# Side-chain preferences at a minibinder interface with PemK

A serine on a strand of the actinomycete growth inhibitor PemK offers its backbone for hydrogen bonding, with a largely nonpolar surface alongside. A 66-residue minibinder is modelled across this site. Its structures and the binding effects described here, however plausible, are computed rather than measured.

Target sequence: MVIRGAVYRVDLGRPRSHEQGGKRLGLVLSPSDSPPSVVTVVPTSTSAGPSVHRPELEVAGRLTRMLVDQIRSIDVNYIVGDPVDHLTRDQMGEVELALAHYLGVQDASPRGST

Starting binder sequence: QEISREEFWAYALFFFGMVRSKRDGDLKLSEEDLEFMKKAYLKAREYAKKNGIDFSYFDELYEELQ

Predicted structure:
Amino acid sequence: MVIRGAVYRVDLGRPRSHEQGGKRLGLVLSPSDSPPSVVTVVPTSTSAGPSVHRPELEVAGRLTRMLVDQIRSIDVNYIVGDPVDHLTRDQMGEVELALAHYLGVQDASPRGST
Amino acid sequence: QEISREEFWAYALFFFGMVRSKRDGDLKLSEEDLEFMKKAYLKAREYAKKNGIDFSYFDELYEELQ
């Protein structure tokens, strides 16, 4: 069972097109009631270039970029071992903001709120 | 049944991630996976409608699954 908001080692295999592959850390974002065979992950990279879609966060004691533009679902068997870290609420907020921009999901809050 | 903002994100991202992986041929999807994929879209869509969120990109993705 994987935990939403936790960071795991993942084996993404061979890169596809412009996406990251190989052994990475990945942030799990799956709903708690999803099928146990599939997980939704945001891969990370310490070497990826900067992007508005790639917030830089401290994860497992290292600065890394959250590659929100490479979010995808993978077989749970690619998750390796126990979590190496958990994102804080603030870090999750940074990831969600980047995802909102990437996916074109606008905040529905009334305008003029503080 | 109403879902939270956090559940909205979980369902929306699961649906998007599944669409992406299906298009790339990265996953072999069971009937259960496909049923949950549709459930996730519908739950997120309902939240988006109730909260005035523009969900048109996801609607286009869902239509392509038909």

The binder's first helix meets that serine, target S73, through G17, M18 and S21, while W9, L13 and F16 cover the nonpolar surface. Its second helix lies against the target loop from P31 to P35, and its third reaches target L103 and V105. Each mutant is made from, and compared with, the best design so far, initially the starting binder. Residues belong to the binder unless assigned to the target.

## The strand edge and its flanking loops

When R20I and S21T are applied, contact with the target should persist about unchanged. R20 forms a salt bridge with target E19 and hydrogen bonds to target Y102 and the backbone of target D69 and I71. Isoleucine keeps none of these, whereas T21 retains the hydroxyl and the bond to the target S73 backbone. The contacts do not explain why so large a loss is tolerated, and neither change is kept.

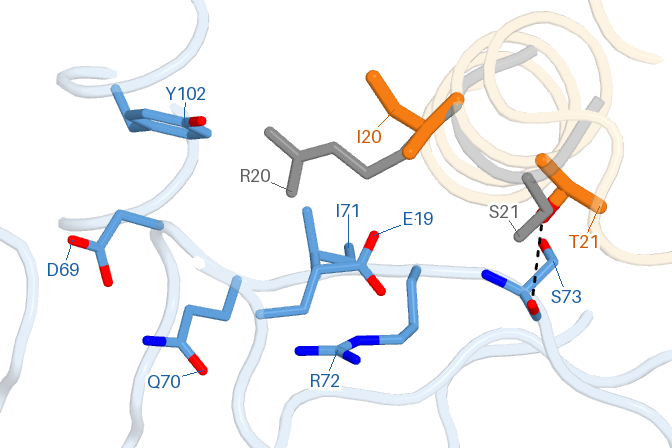
R20I and S21T near target E19, I71, S73 and Y102, with old side chains gray, new ones orange and target residues blue. Throughout, dashed lines are the polar contacts of just the one model drawn; the text counts only contacts that most of the models share.

R5N with L27Y may leave the binder about equally potent, by prediction. Neutral asparagine gives up the salt bridge to target E96, while tyrosine stays against target I74 and D75 and trades target S73 for V38. D26 also loses its salt bridge to target R16, suggesting that neither charge pair is essential. The starting design stands.

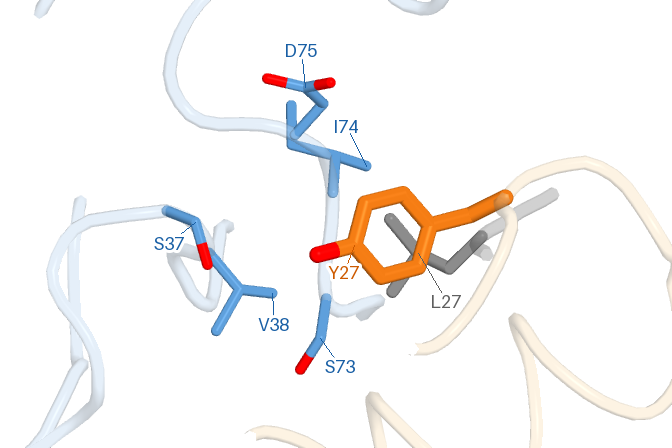
L27Y beside target V38, S73, I74 and D75.

With A10Q and R20T in place, predicted binding falls. Glutamine meets the same target residues as alanine, R4 and P31, and threonine loses the arginine's hydrogen bonds. Since R20I shed those bonds without evident cost, extra bulk at position 10 may contribute, although the two effects are not separated.

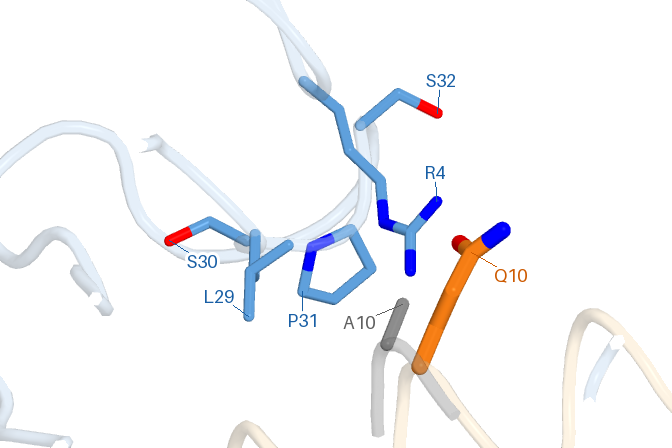
A10Q beside target R4 and P31.

For R20P with E32D, the computed verdict on binding is unfavorable. Proline makes no lasting target contact, and the shorter D32 only grazes target P35. M18 also loses its backbone hydrogen bond to target S73, perhaps because proline, lacking an amide hydrogen, disturbs the helix.

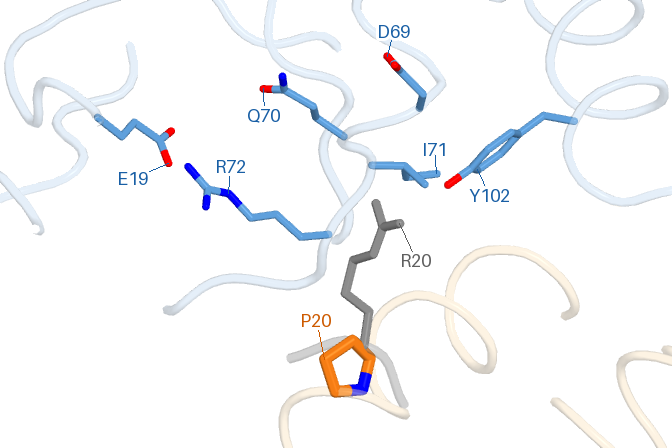
R20P near target E19, D69, I71 and Y102.

When F8I and F36V are applied, predicted binding should weaken greatly. F8 originally rests on target V105, and F36 spreads over target P31, D33, S34 and P35. Smaller, branched side chains may cover these surfaces poorly, but the mutant cannot be placed reliably on the target, so its contacts are unknown.

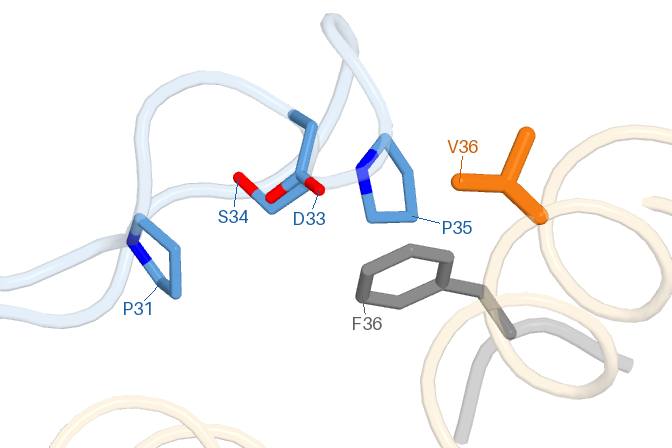
F36V with target P31, D33, S34 and P35.

## The target helix and the proline-bearing loop

W9Y with D33E is expected to render the binder about as potent as the best design so far. Tyrosine keeps the tryptophan's contacts with target E96 and A100 but loses target L99 and V105. The binder's E33, longer than aspartate, settles against target P35 and V38 and hydrogen bonds to target S37. Gain and loss may cancel, and the pair is not retained.

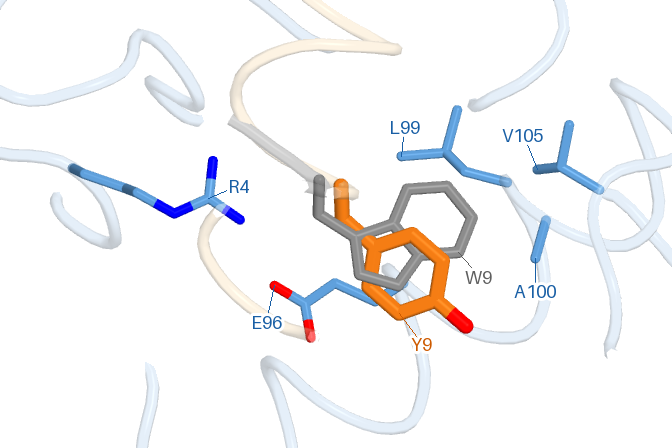
W9Y near target E96, L99, A100 and V105.

With R20H and F36V in place, modelled binding falls steeply. Histidine only brushes target E19 and I71, and valine holds just P35 of the target loop. Both mutants containing F36V fare very badly, which suggests that the loop needs a broad ring, although neither tests that change alone.

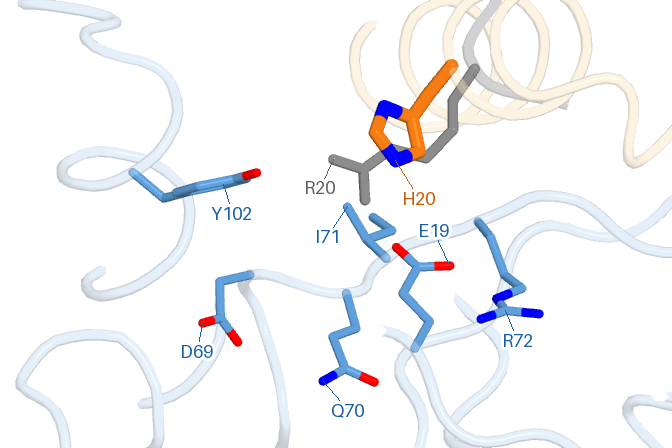
R20H near target E19, I71 and Y102.

The predicted effect of A10L with D24S on binding is unfavorable. Leucine reaches target L29, but L13 loses that same contact and W9 leaves target E96. Serine removes a negative charge near target E19, which would ordinarily help. Crowding at position 10 is therefore a plausible, unproven cause.

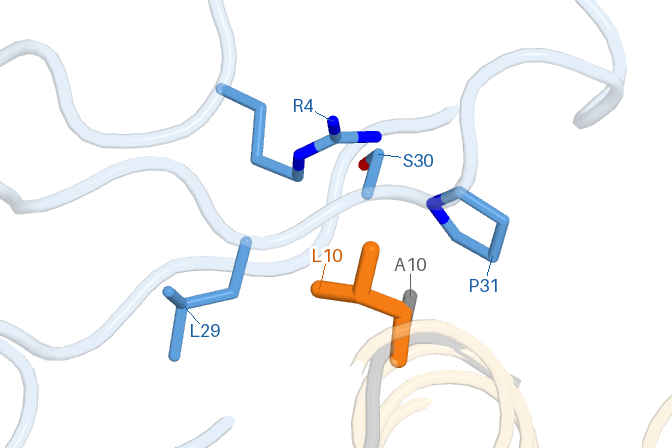
A10L among target R4, L29 and P31.

When Y11Q and F58V are applied, modelled binding should stay much the same. Glutamine preserves the tyrosine's hydrogen bond to target D33 and its contact with target P31. Valine withdraws from target L103 and scarcely reaches target V105, but F55 now meets the latter and may compensate. Neither change is carried forward.

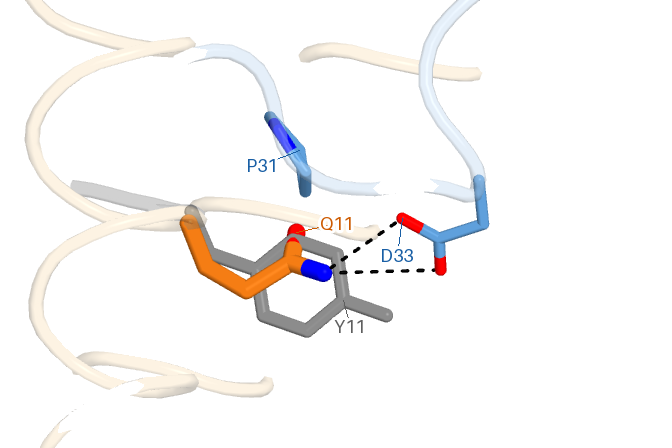
Y11Q beside target P31 and D33.

## The acidic rim and the target's tail

R5K with N51L is predicted to make the binder less potent. Lysine exchanges the salt bridge to target E96 for contact with target S109, and leucine loses the asparagine's marginal contact with target A108. F8 also parts from target V105, so the cost may be spread along this rim.

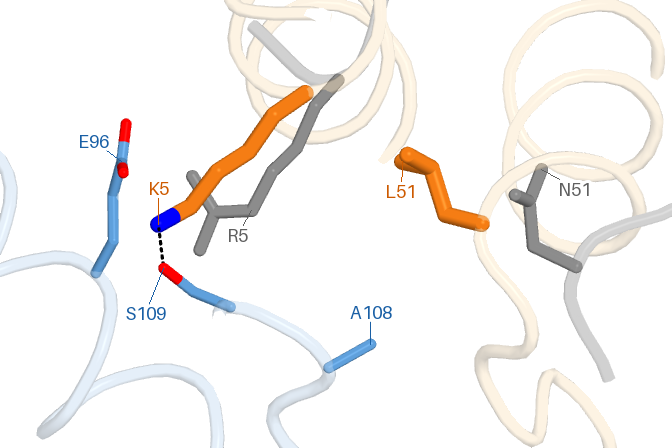
R5K and N51L with target E96, A108 and S109.

With R5K and D33A in place, computed binding stays level. This time lysine finds another acidic partner, target D107, while alanine, like the aspartate it replaces, only skims target P35 and V38. Lysine at position 5 thus appears tolerable in some contexts. The starting binder remains the best design so far.

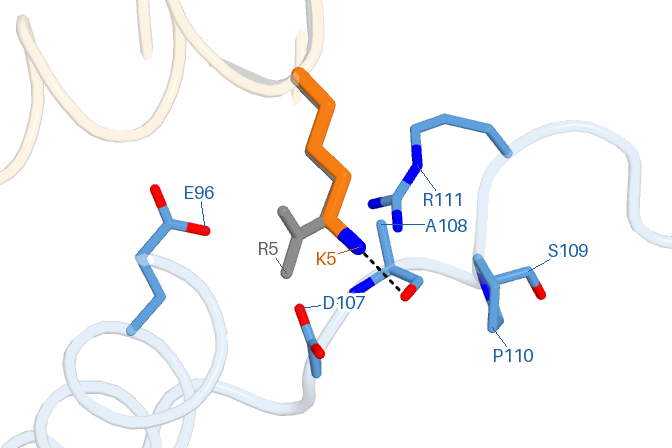
R5K near target E96 and D107.

## The central helix and the adjoining loops

For G17A with D33E, the computed verdict on binding is favorable, and this mutant becomes the best design so far. Alanine nestles against target R72 and S73 while keeping a backbone hydrogen bond to the serine. Its methyl group may fill a small gap and steady the helix. E33 again engages target P35, S37 and V38, as it did without net gain alongside W9Y. Neither change is tested alone, so the credit belongs to the pair.

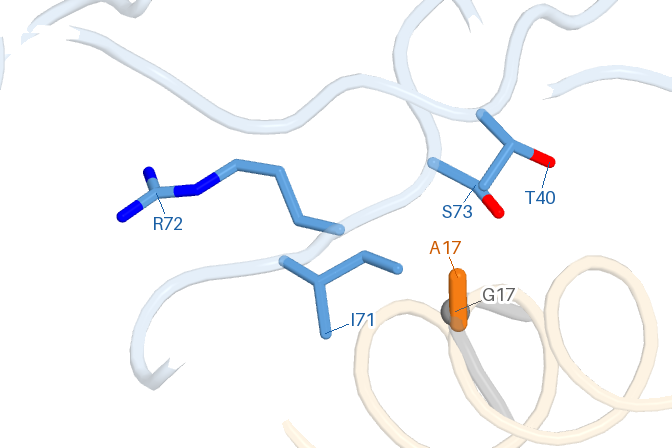
G17A beside target T40, I71, R72 and S73.

When A10W and R20L are applied to this new design, predicted binding should weaken sharply. Tryptophan extends to target L29, M92 and E96, but W9 loses target E96 and A17 loses its hydrogen bond to target S73. Leucine cannot replace the arginine's bonds to target D69, I71 and Y102. As with A10L, a larger residue seems to gain contacts at its neighbors' expense, and the mutant is discarded.

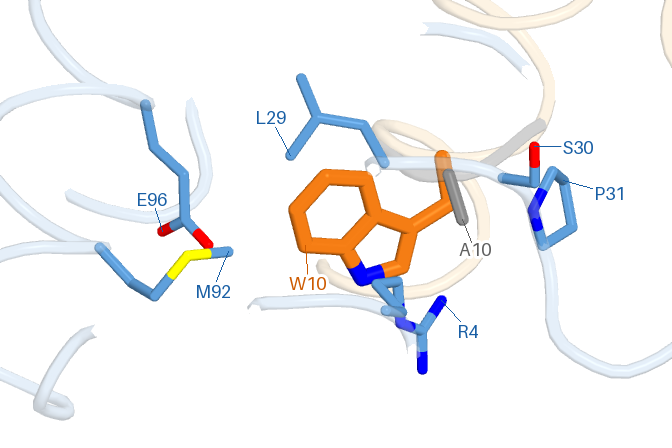
A10W among target R4, L29, P31, M92 and E96.

M18T with I53L is predicted to render the binder more potent, and both changes are carried forward. Threonine gives up the methionine's packing against target V38 and S73 but adds a side-chain hydrogen bond to that serine. A17 now also touches target T40 and I71 and bonds backbone to backbone with target S73, suggesting a closer fit. L53 rests against target V105, which isoleucine hardly reached. Either site could supply the gain.

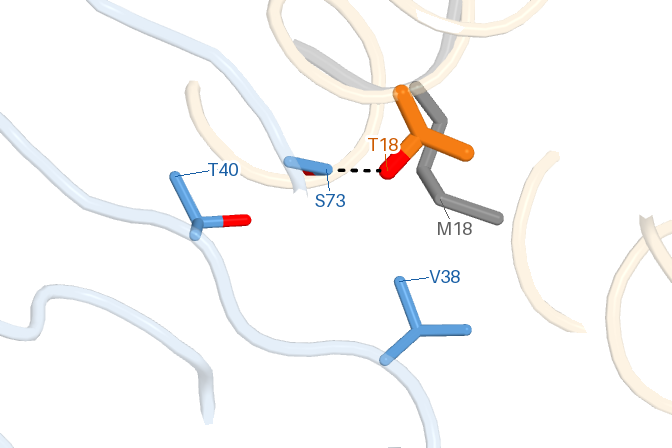
M18T beside target V38, T40 and S73.

With E6S and S21T in place, expected binding falls. Position 6 remains at the fringe of target R4, and T21 keeps the serine's contacts with target S73, but A17 loses its backbone-to-backbone bond there. S21T was tolerated earlier, so any crowding by its methyl group would depend on context, perhaps on the new A17 and T18.

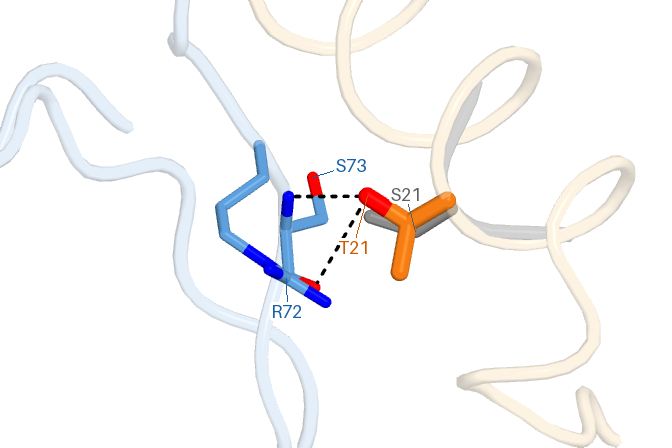
S21T beside target R72 and S73.

The predicted effect of E6S with Y57K on binding is neutral, and the pair is not kept. S6 again hardly meets target R4. Lysine maintains the tyrosine's contact with target L103 and adds a hydrogen bond to the target Y102 backbone. Tolerance of E6S here points toward S21T in the preceding loss, unless K57 masks a cost.

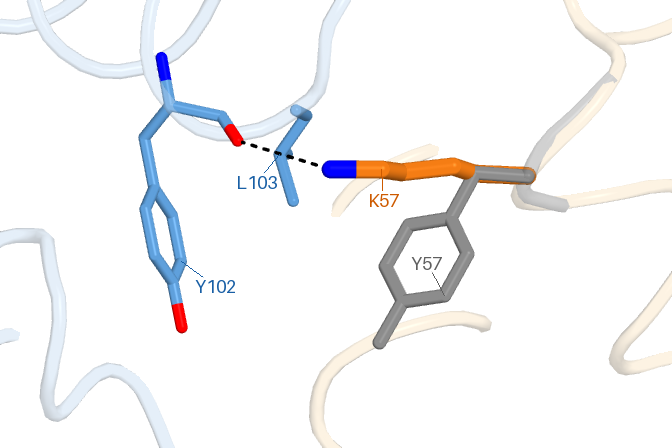
Y57K beside target Y102 and L103.

## The interface as a whole

The best design overall carries G17A, M18T, D33E and I53L. It is predicted to bind far better than the starting binder, and its interface is modelled with confidence.

Final binder sequence: QEISREEFWAYALFFFATVRSKRDGDLKLSEEELEFMKKAYLKAREYAKKNGLDFSYFDELYEELQ

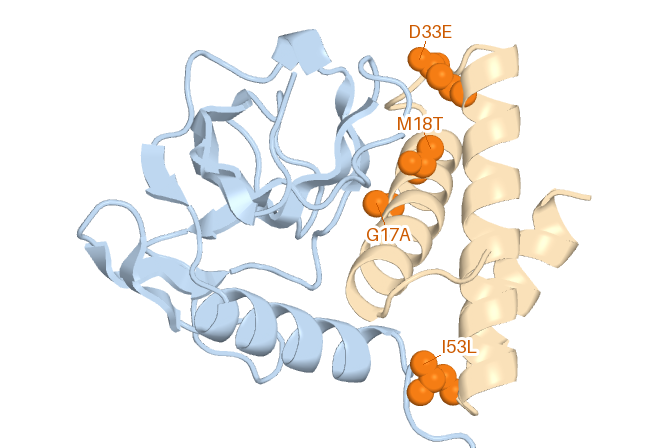
The final complex, with the target pale blue, the binder pale orange and the side chains changed by G17A, M18T, D33E and I53L as orange spheres.

The predictions favor a helix that approaches target S73 with small side chains: alanine at 17, threonine at 18 and serine at 21. Around this polar center, W9, L13, F14 and F16 supply nonpolar cover. The target loop around P35 appears to suit an aromatic ring at 36 and a glutamate at 33 long enough to reach target S37, while F8, L53 and F58 gather around target V105.

The predictions argue against enlarging A10, reducing F36 to valine, placing proline at 20, or branching position 21 once A17 and T18 are present, although each inference rests on paired changes. Arginine is the safer choice at 20, despite one tolerated replacement. Positions 5, 11, 27, 57 and 58 appear more permissive, and added contacts are favored only where they leave the central helix well seated.